# Fitting a minibinder to UbiG

The surface covered by this 64-residue minibinder centres on a helix in which nonpolar side chains lie among charged and polar ones, with a loop nearby. It belongs to UbiG, the ubiquinone biosynthesis O-methyltransferase of Escherichia coli. All structures and binding effects here are computed, not measured in a laboratory.

Target sequence: MNAEKSPVNHNVDHEEIAKFEAVASRWWDLEGEFKPLHRINPLRLGYIAERAGGLFGKKVLDVGCGGGILAESMAREGATVTGLDMGFEPLQVAKLHALESGIQVDYVQETVEEHAAKHAGQYDVVTCMEMLEHVPDPQSVVRACAQLVKPGGDVFFSTLNRNGKSWLMAVVGAEYILRMVPKGTHDVKKFIKPAELLGWVDQTSLKERHITGLHYNPITNTFKLGPGVDVNYMLHTQNK

Starting binder: SMTEEEQIIELSKNLEKIYERKGIDPKEYRKRILSLLYRLMILADENGYEKAYEVAERIYDRLR

Predicted structure:
Amino acid sequence: MNAEKSPVNHNVDHEEIAKFEAVASRWWDLEGEFKPLHRINPLRLGYIAERAGGLFGKKVLDVGCGGGILAESMAREGATVTGLDMGFEPLQVAKLHALESGIQVDYVQETVEEHAAKHAGQYDVVTCMEMLEHVPDPQSVVRACAQLVKPGGDVFFSTLNRNGKSWLMAVVGAEYILRMVPKGTHDVKKFIKPAELLGWVDQTSLKERHITGLHYNPITNTFKLGPGVDVNYMLHTQNK
Amino acid sequence: SMTEEEQIIELSKNLEKIYERKGIDPKEYRKRILSLLYRLMILADENGYEKAYEVAERIYDRLR
Repeated sequence: MNAEKSPVNHNVDHEEIAKFEAVASRWWDLEGEFKPLHRINPLRLGYIAERAGGLFGKKVLDVGCGGGILAESMAREGATVTGLDMGFEPLQVAKLHALESGIQVDYVQETVEEHAAKHAGQYDVVTCMEMLEHVPDPQSVVRACAQLVKPGGDVFFSTLNRNGKSWLMAVVGAEYILRMVPKGTHDVKKFIKPAELLGWVDQTSLKERHITGLHYNPITNTFKLGPGVDVNYMLHTQNK
Repeated sequence: SMTEEEQIIELSKNLEKIYERKGIDPKEYRKRILSLLYRLMILADENGYEKAYEVAERIYDRLR
């Protein structure tokens, strides 16, 4: 029998957290290790805002918020934003940047399962971007997101599909990818296929509404959203 | 709710706590923590937060 773990407090991969903490100080360096997140953020924000019918006046939860790139941008759109991350160092960087920018975001160090136990049904929008591949039990995260969002509210997921590593290497360089790959798990690519995520969604009150891919045009050095989810995808769901 | 100066003081102390954890690569990790402390010192100086500046500076000097 496996050692007992609390499902609320133990859906955490501490080696993944340590990898991001090692570079957390450069989270907002537009030319640093997190450059791809800065470059794609306007497309992510635009998709979320459009699909959710605008963010102004909405209560938003950003699960796996890291250094706060998306969370701050949603707060600039007029949302009341809470950011969750288990990385203590990324959260200190996020709090520092919020002070420097004059943007208010409520950053909390806890798992999404812990948050759901206290705040069920409280959010208009829940975002869970590039987070599922970093936890031992991604289905538990999907369930918690469903518990946190209001009836009729929106939940957004994004993650890498197969070949997502190659896309990031082509766009931003090997050093970003090498820092995203877990230390000590060389063969484990936590790429989650659309069918796997949709299967988990089907076991909740969430219903798929739209799915899109993120595409890079090397001729124009630009990104756009569109069909084709072989490399990565963003999924919009809505709670019933 | 905490004032902005109290937040800077808390962040400075949190960065100190991070530095003291085990498993740190001393040169590169120390440089990263000192960089964040320096940004807090600048923010405190720009806003006239003398106590926050002194706290961040003391930690910075002790760790560098």

Each mutant is made from and compared with the running best, initially the starting binder. Residues belong to the binder unless marked as the target's.

## Along the contact helices

What does E4R, early in helix 1, do?

Result: Predicted binding is about the same, so E4 stays. Both side chains rest against target L99. Arginine adds a hydrogen bond to that residue's backbone, without evident benefit.

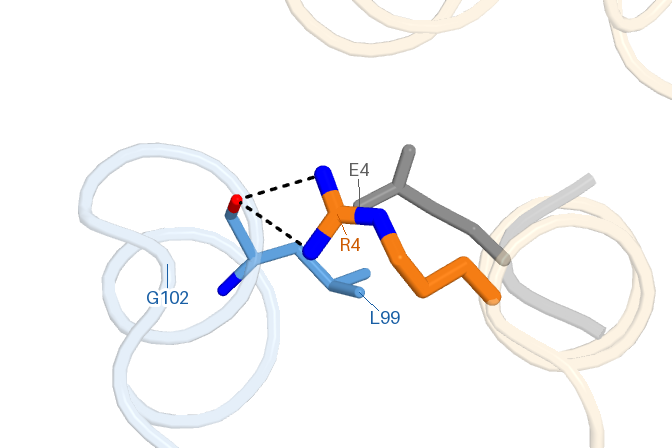
E4R beside target L99 and G102, with the old side chain gray, the new one orange and target residues blue. In every panel, a dashed line is a polar contact in that particular model; a bond that most other predictions lack is treated as absent in the text.

How does R32S, in helix 2, fare?

Result: The mutant is predicted to bind more tightly and becomes the running best. R32 touches target S25 but lies near the positive target residues R26 and R179. Serine hydrogen-bonds to target S25 and probably relieves that repulsion. K22 also gains a salt bridge to target E21.

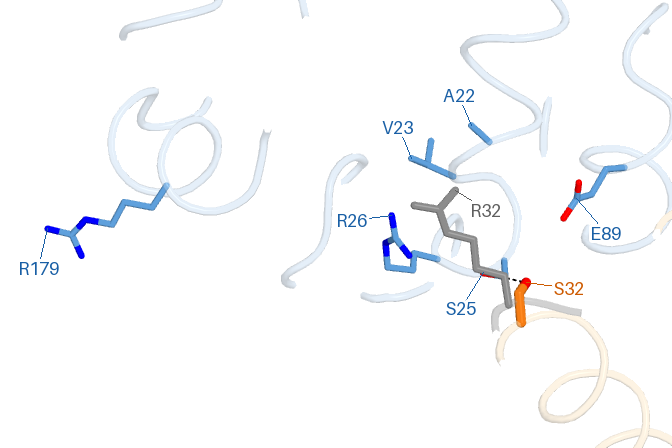
R32S with target S25, R26 and R179.

What follows from N14T/E28W, in helices 1 and 2?

Result: Predicted binding is far weaker, and neither substitution is kept. N14 normally touches target F88 and hydrogen-bonds to target Q92, while E28 has no steady partner. The mutant cannot be placed reliably, so its contacts are unknown.

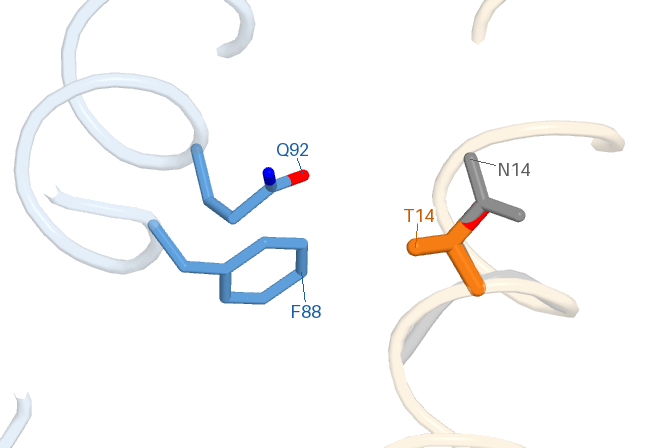
N14T near target F88 and Q92, with the old binder overlaid on the new pose.

What about Q7M/I18L/K22Y/S32E, across the same helices?

Result: This is expected to be a much weaker binder and is dropped. It replaces residues contacting target L99, F88, E89, E21 and S25. No dependable arrangement emerges, and no single substitution can be blamed.

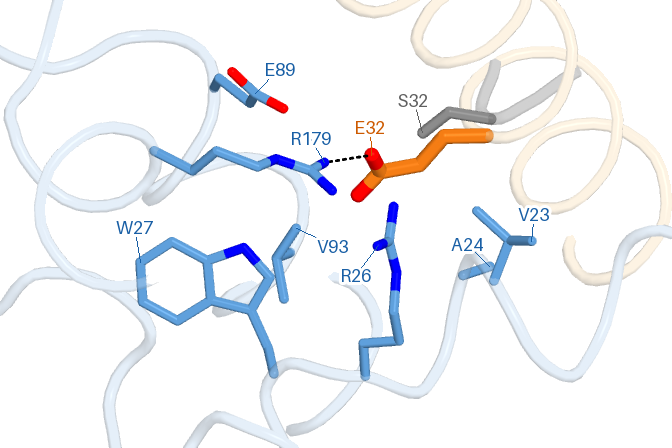
S32E, overlaid on the new pose, near target R26, E89 and R179.

Does I18L alone, in helix 1, matter?

Result: The modelled interface deteriorates, so I18 stays. Leucine still meets target F88 and E89, but the binder shifts, losing the K22 salt bridge and the S32 hydrogen bond. Side-chain branching may affect how this version of the binder sits.

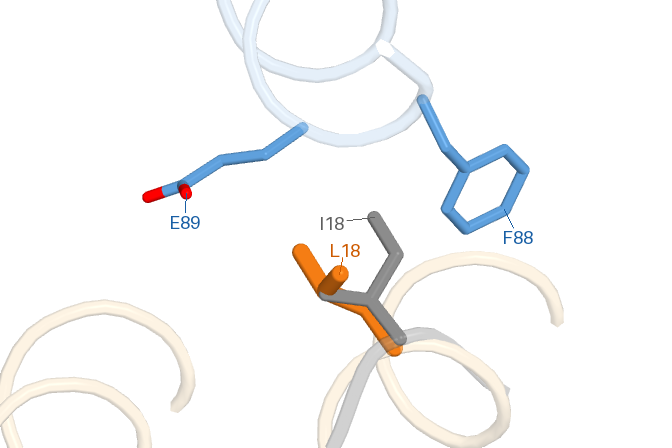
I18L, overlaid on the new pose, with target F88 and E89.

## Helix 2 and its surroundings

How does K17R/Y29K, in helices 1 and 2, compare?

Result: Predicted binding is stronger, and both substitutions carry forward. Neither old residue has a steady contact in the preceding design. R17 grazes target F88, while K29 forms a salt bridge with target E89 and hydrogen-bonds to the backbone of target E21. K22 loses its bridge. The new charge pairing plausibly helps, though neither substitution is tested alone.

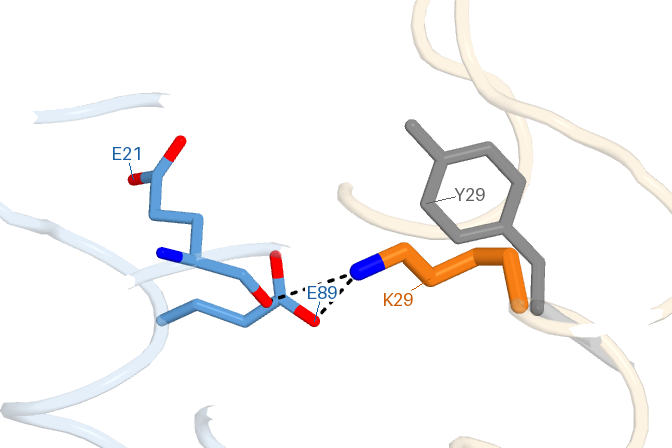
Y29K with target E21 and E89.

What does L36W, in helix 2, do?

Result: It is predicted to destabilize the complex greatly, so L36 stays. Tryptophan touches target S25, V93 and L96 just as leucine does, but S32 loses its hydrogen bond. The larger ring may crowd this patch.

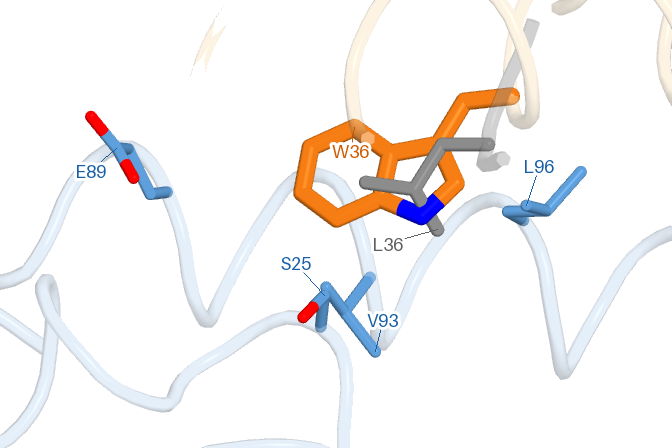
L36W with target S25, V93 and L96.

How does E4R/I18L/P26N/S32F, spanning both helices and their connecting loop, fare?

Result: The mutant is predicted to bind far more weakly and is discarded. The binder shifts, and F32 lies against target E89 and V93 in place of serine's hydrogen bond. N14 loses its packing against target Q92, and K29 its salt bridge. Position 26 remains without a steady contact.

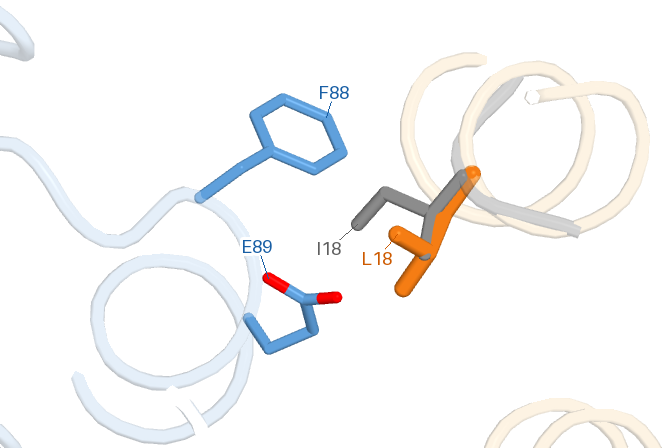
I18L, overlaid on the new pose, beside target F88 and E89.

What follows from L11Q/R21E/K29L/S32A, in helices 1 and 2?

Result: Predicted binding is much weaker, and nothing is kept. L11 normally nestles against target Q92, K95 and L96. The other substitutions remove side chains that bond to target E21, E89 and S25, and R21E may add repulsion. The mutant's placement is too uncertain to confirm this.

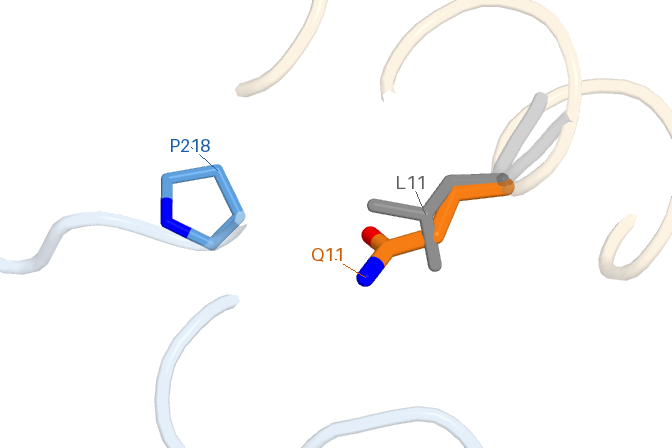
L11Q, overlaid on the new pose, near target P218.

What about N14W/I18W/S32E/L43A, also in these helices?

Result: The modelled interface deteriorates sharply, and the set is dropped. Bulky rings replace residues adjoining target F88, serine's bond to target S25 is given up, and alanine shortens a side chain that reaches target L99. Without a reliable placement, the cause remains unresolved.

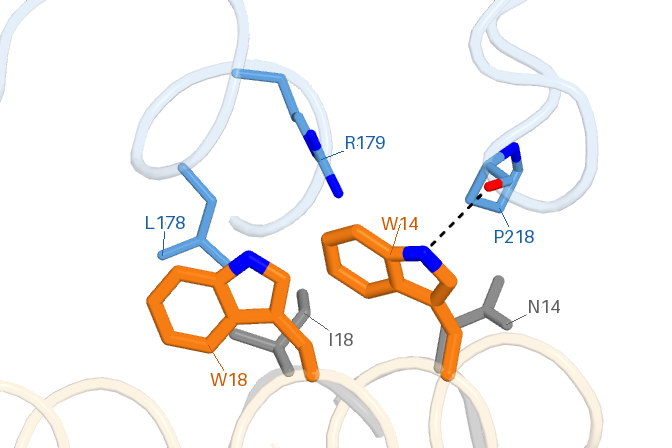
N14W/I18W, overlaid on the new pose, near target L178, R179 and P218.

What does S32F do alone?

Result: It is predicted to bind more weakly, so S32 stays. The ring spreads over target A24, S25, E89 and V93, but serine's hydrogen bond and the K29 salt bridge disappear. Those losses may outweigh the added packing.

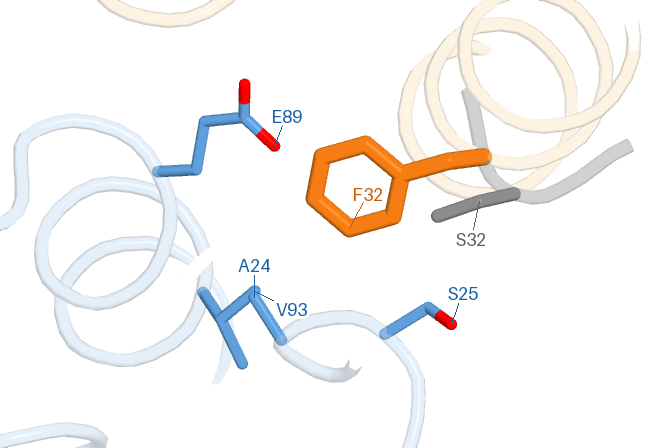
S32F with target A24, S25, E89 and V93.

## Helix 1, the loop and their neighbours

How does E4R/L11V/I24K/S32F, across both helices and the loop, compare?

Result: This is expected to be a stronger binder, and all four substitutions carry forward. R4 hydrogen-bonds to the backbone of target L99. V11 retains only leucine's contact with target K95, which gains a salt bridge from E10. Position 24 has no steady partner before or after. F32 covers target A24, S25 and V93 but now leaves target E89 free, perhaps explaining why it is tolerated here. No single substitution can take the credit.

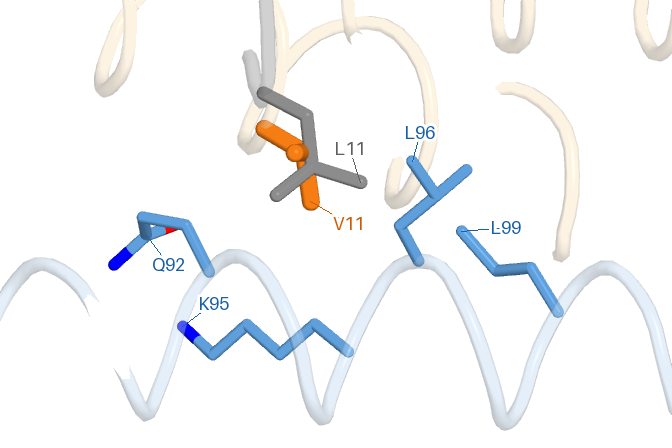
L11V with target Q92, K95, L96 and L99.

What follows from L15R/K22N/F32N/L36Y, in helices 1 and 2?

Result: Predicted binding is far weaker, and the running best stands. More polar residues replace those lying against target Q92, V93 and L96, and K22 gives up a bridge to target E89. Poorer packing is plausible, but the mutant has no trustworthy pose.

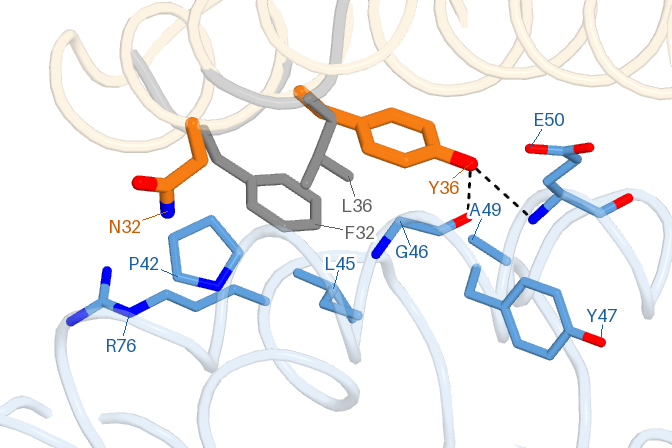
F32N/L36Y, overlaid on the new pose, near target P42, Y47 and E50.

What does I18L do in this background?

Result: Predicted binding is essentially unchanged, and I18 stays. Leucine preserves the contacts with target F88 and E89, and R17 settles against target F88. The earlier cost of this substitution apparently depends on the surrounding sequence.

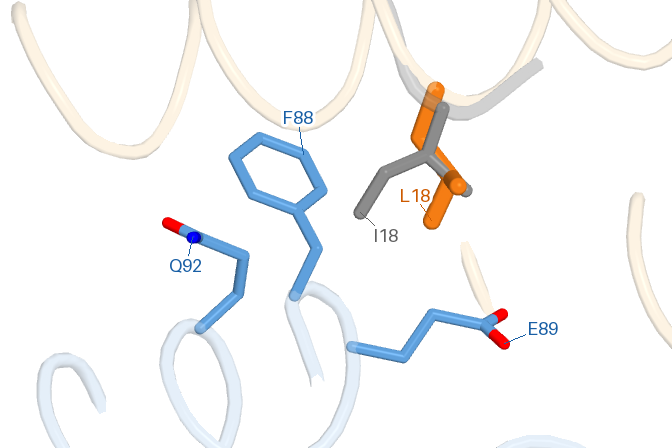
I18L with target F88, E89 and Q92.

How does N14E, in helix 1, fare?

Result: It is predicted to destabilize the complex severely and is not kept. Glutamate still hydrogen-bonds to target Q92 and pairs with target K95, but leaves target F88. The binder shifts, and E10 and K29 lose their salt bridges. E14 may compete with E10 for the same lysine.

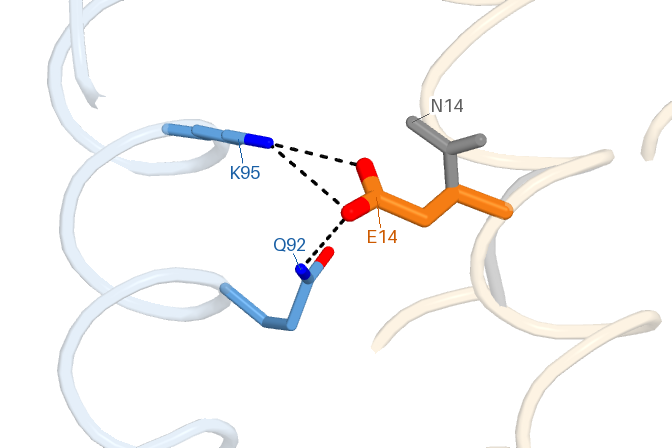
N14E, overlaid on the new pose, with target Q92 and K95.

What about V11Y/R39F, in helices 1 and 2?

Result: The mutant is predicted to bind much more weakly and is dropped. Y11 adds a hydrogen bond to target Q92, but position 39 abandons target L96 and its bridge to target E100 for target I17, F20 and E21. The shifted binder also loses the E10 bridge and the N14 contact with target F88.

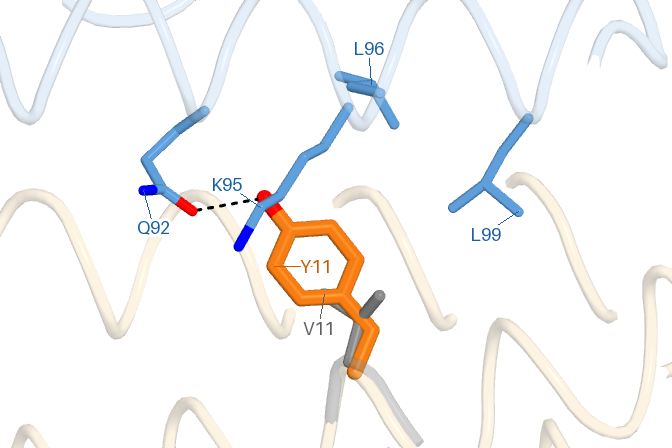
V11Y, overlaid on the new pose, with target Q92, K95 and L99.

What does P26N, in the loop, do alone?

Result: It is predicted to stabilize the complex and is kept. Neither residue steadily touches the target, although K29 regains its hydrogen bond to the backbone of target E21. Direct contacts do not explain the gain; removing proline may let the loop adjust.

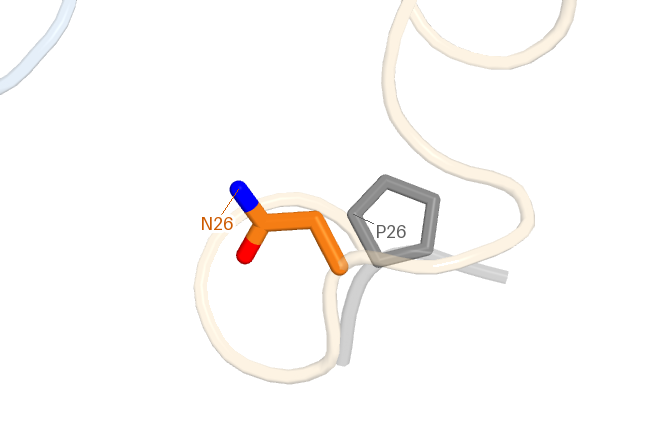
P26N, with no target residue close enough to draw.

## The whole interface

The overall best design carries E4R/L11V/K17R/I24K/P26N/Y29K/R32F and is predicted to bind far more tightly than the start.

Final binder: SMTREEQIIEVSKNLERIYERKGKDNKEKRKFILSLLYRLMILADENGYEKAYEVAERIYDRLR

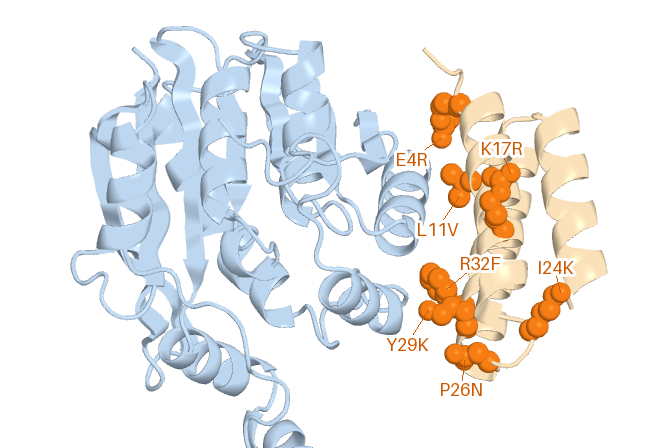
The final complex, with the target pale blue, the binder pale orange and side chains that differ from the start as orange spheres.

The predictions favor compact nonpolar side chains along the target helix: V11 against target K95, I18 against target F88, L36 and L40 against target L96, and L43 against target L99, which R4 and Q7 also touch. A neutral amide at position 14 suits target F88 and Q92. Complementary charges surround this strip, pairing E10 with target K95, K22 with target E21 and E89, K29 with target E89, and R39 with target E100.

At position 32, the predictions prefer serine to arginine, and accept phenylalanine only alongside suitable changes elsewhere. They disfavor tryptophan at 36, glutamate at 14, and combinations that strip out salt bridges or put bulky rings in place of the smaller residues facing the target helix.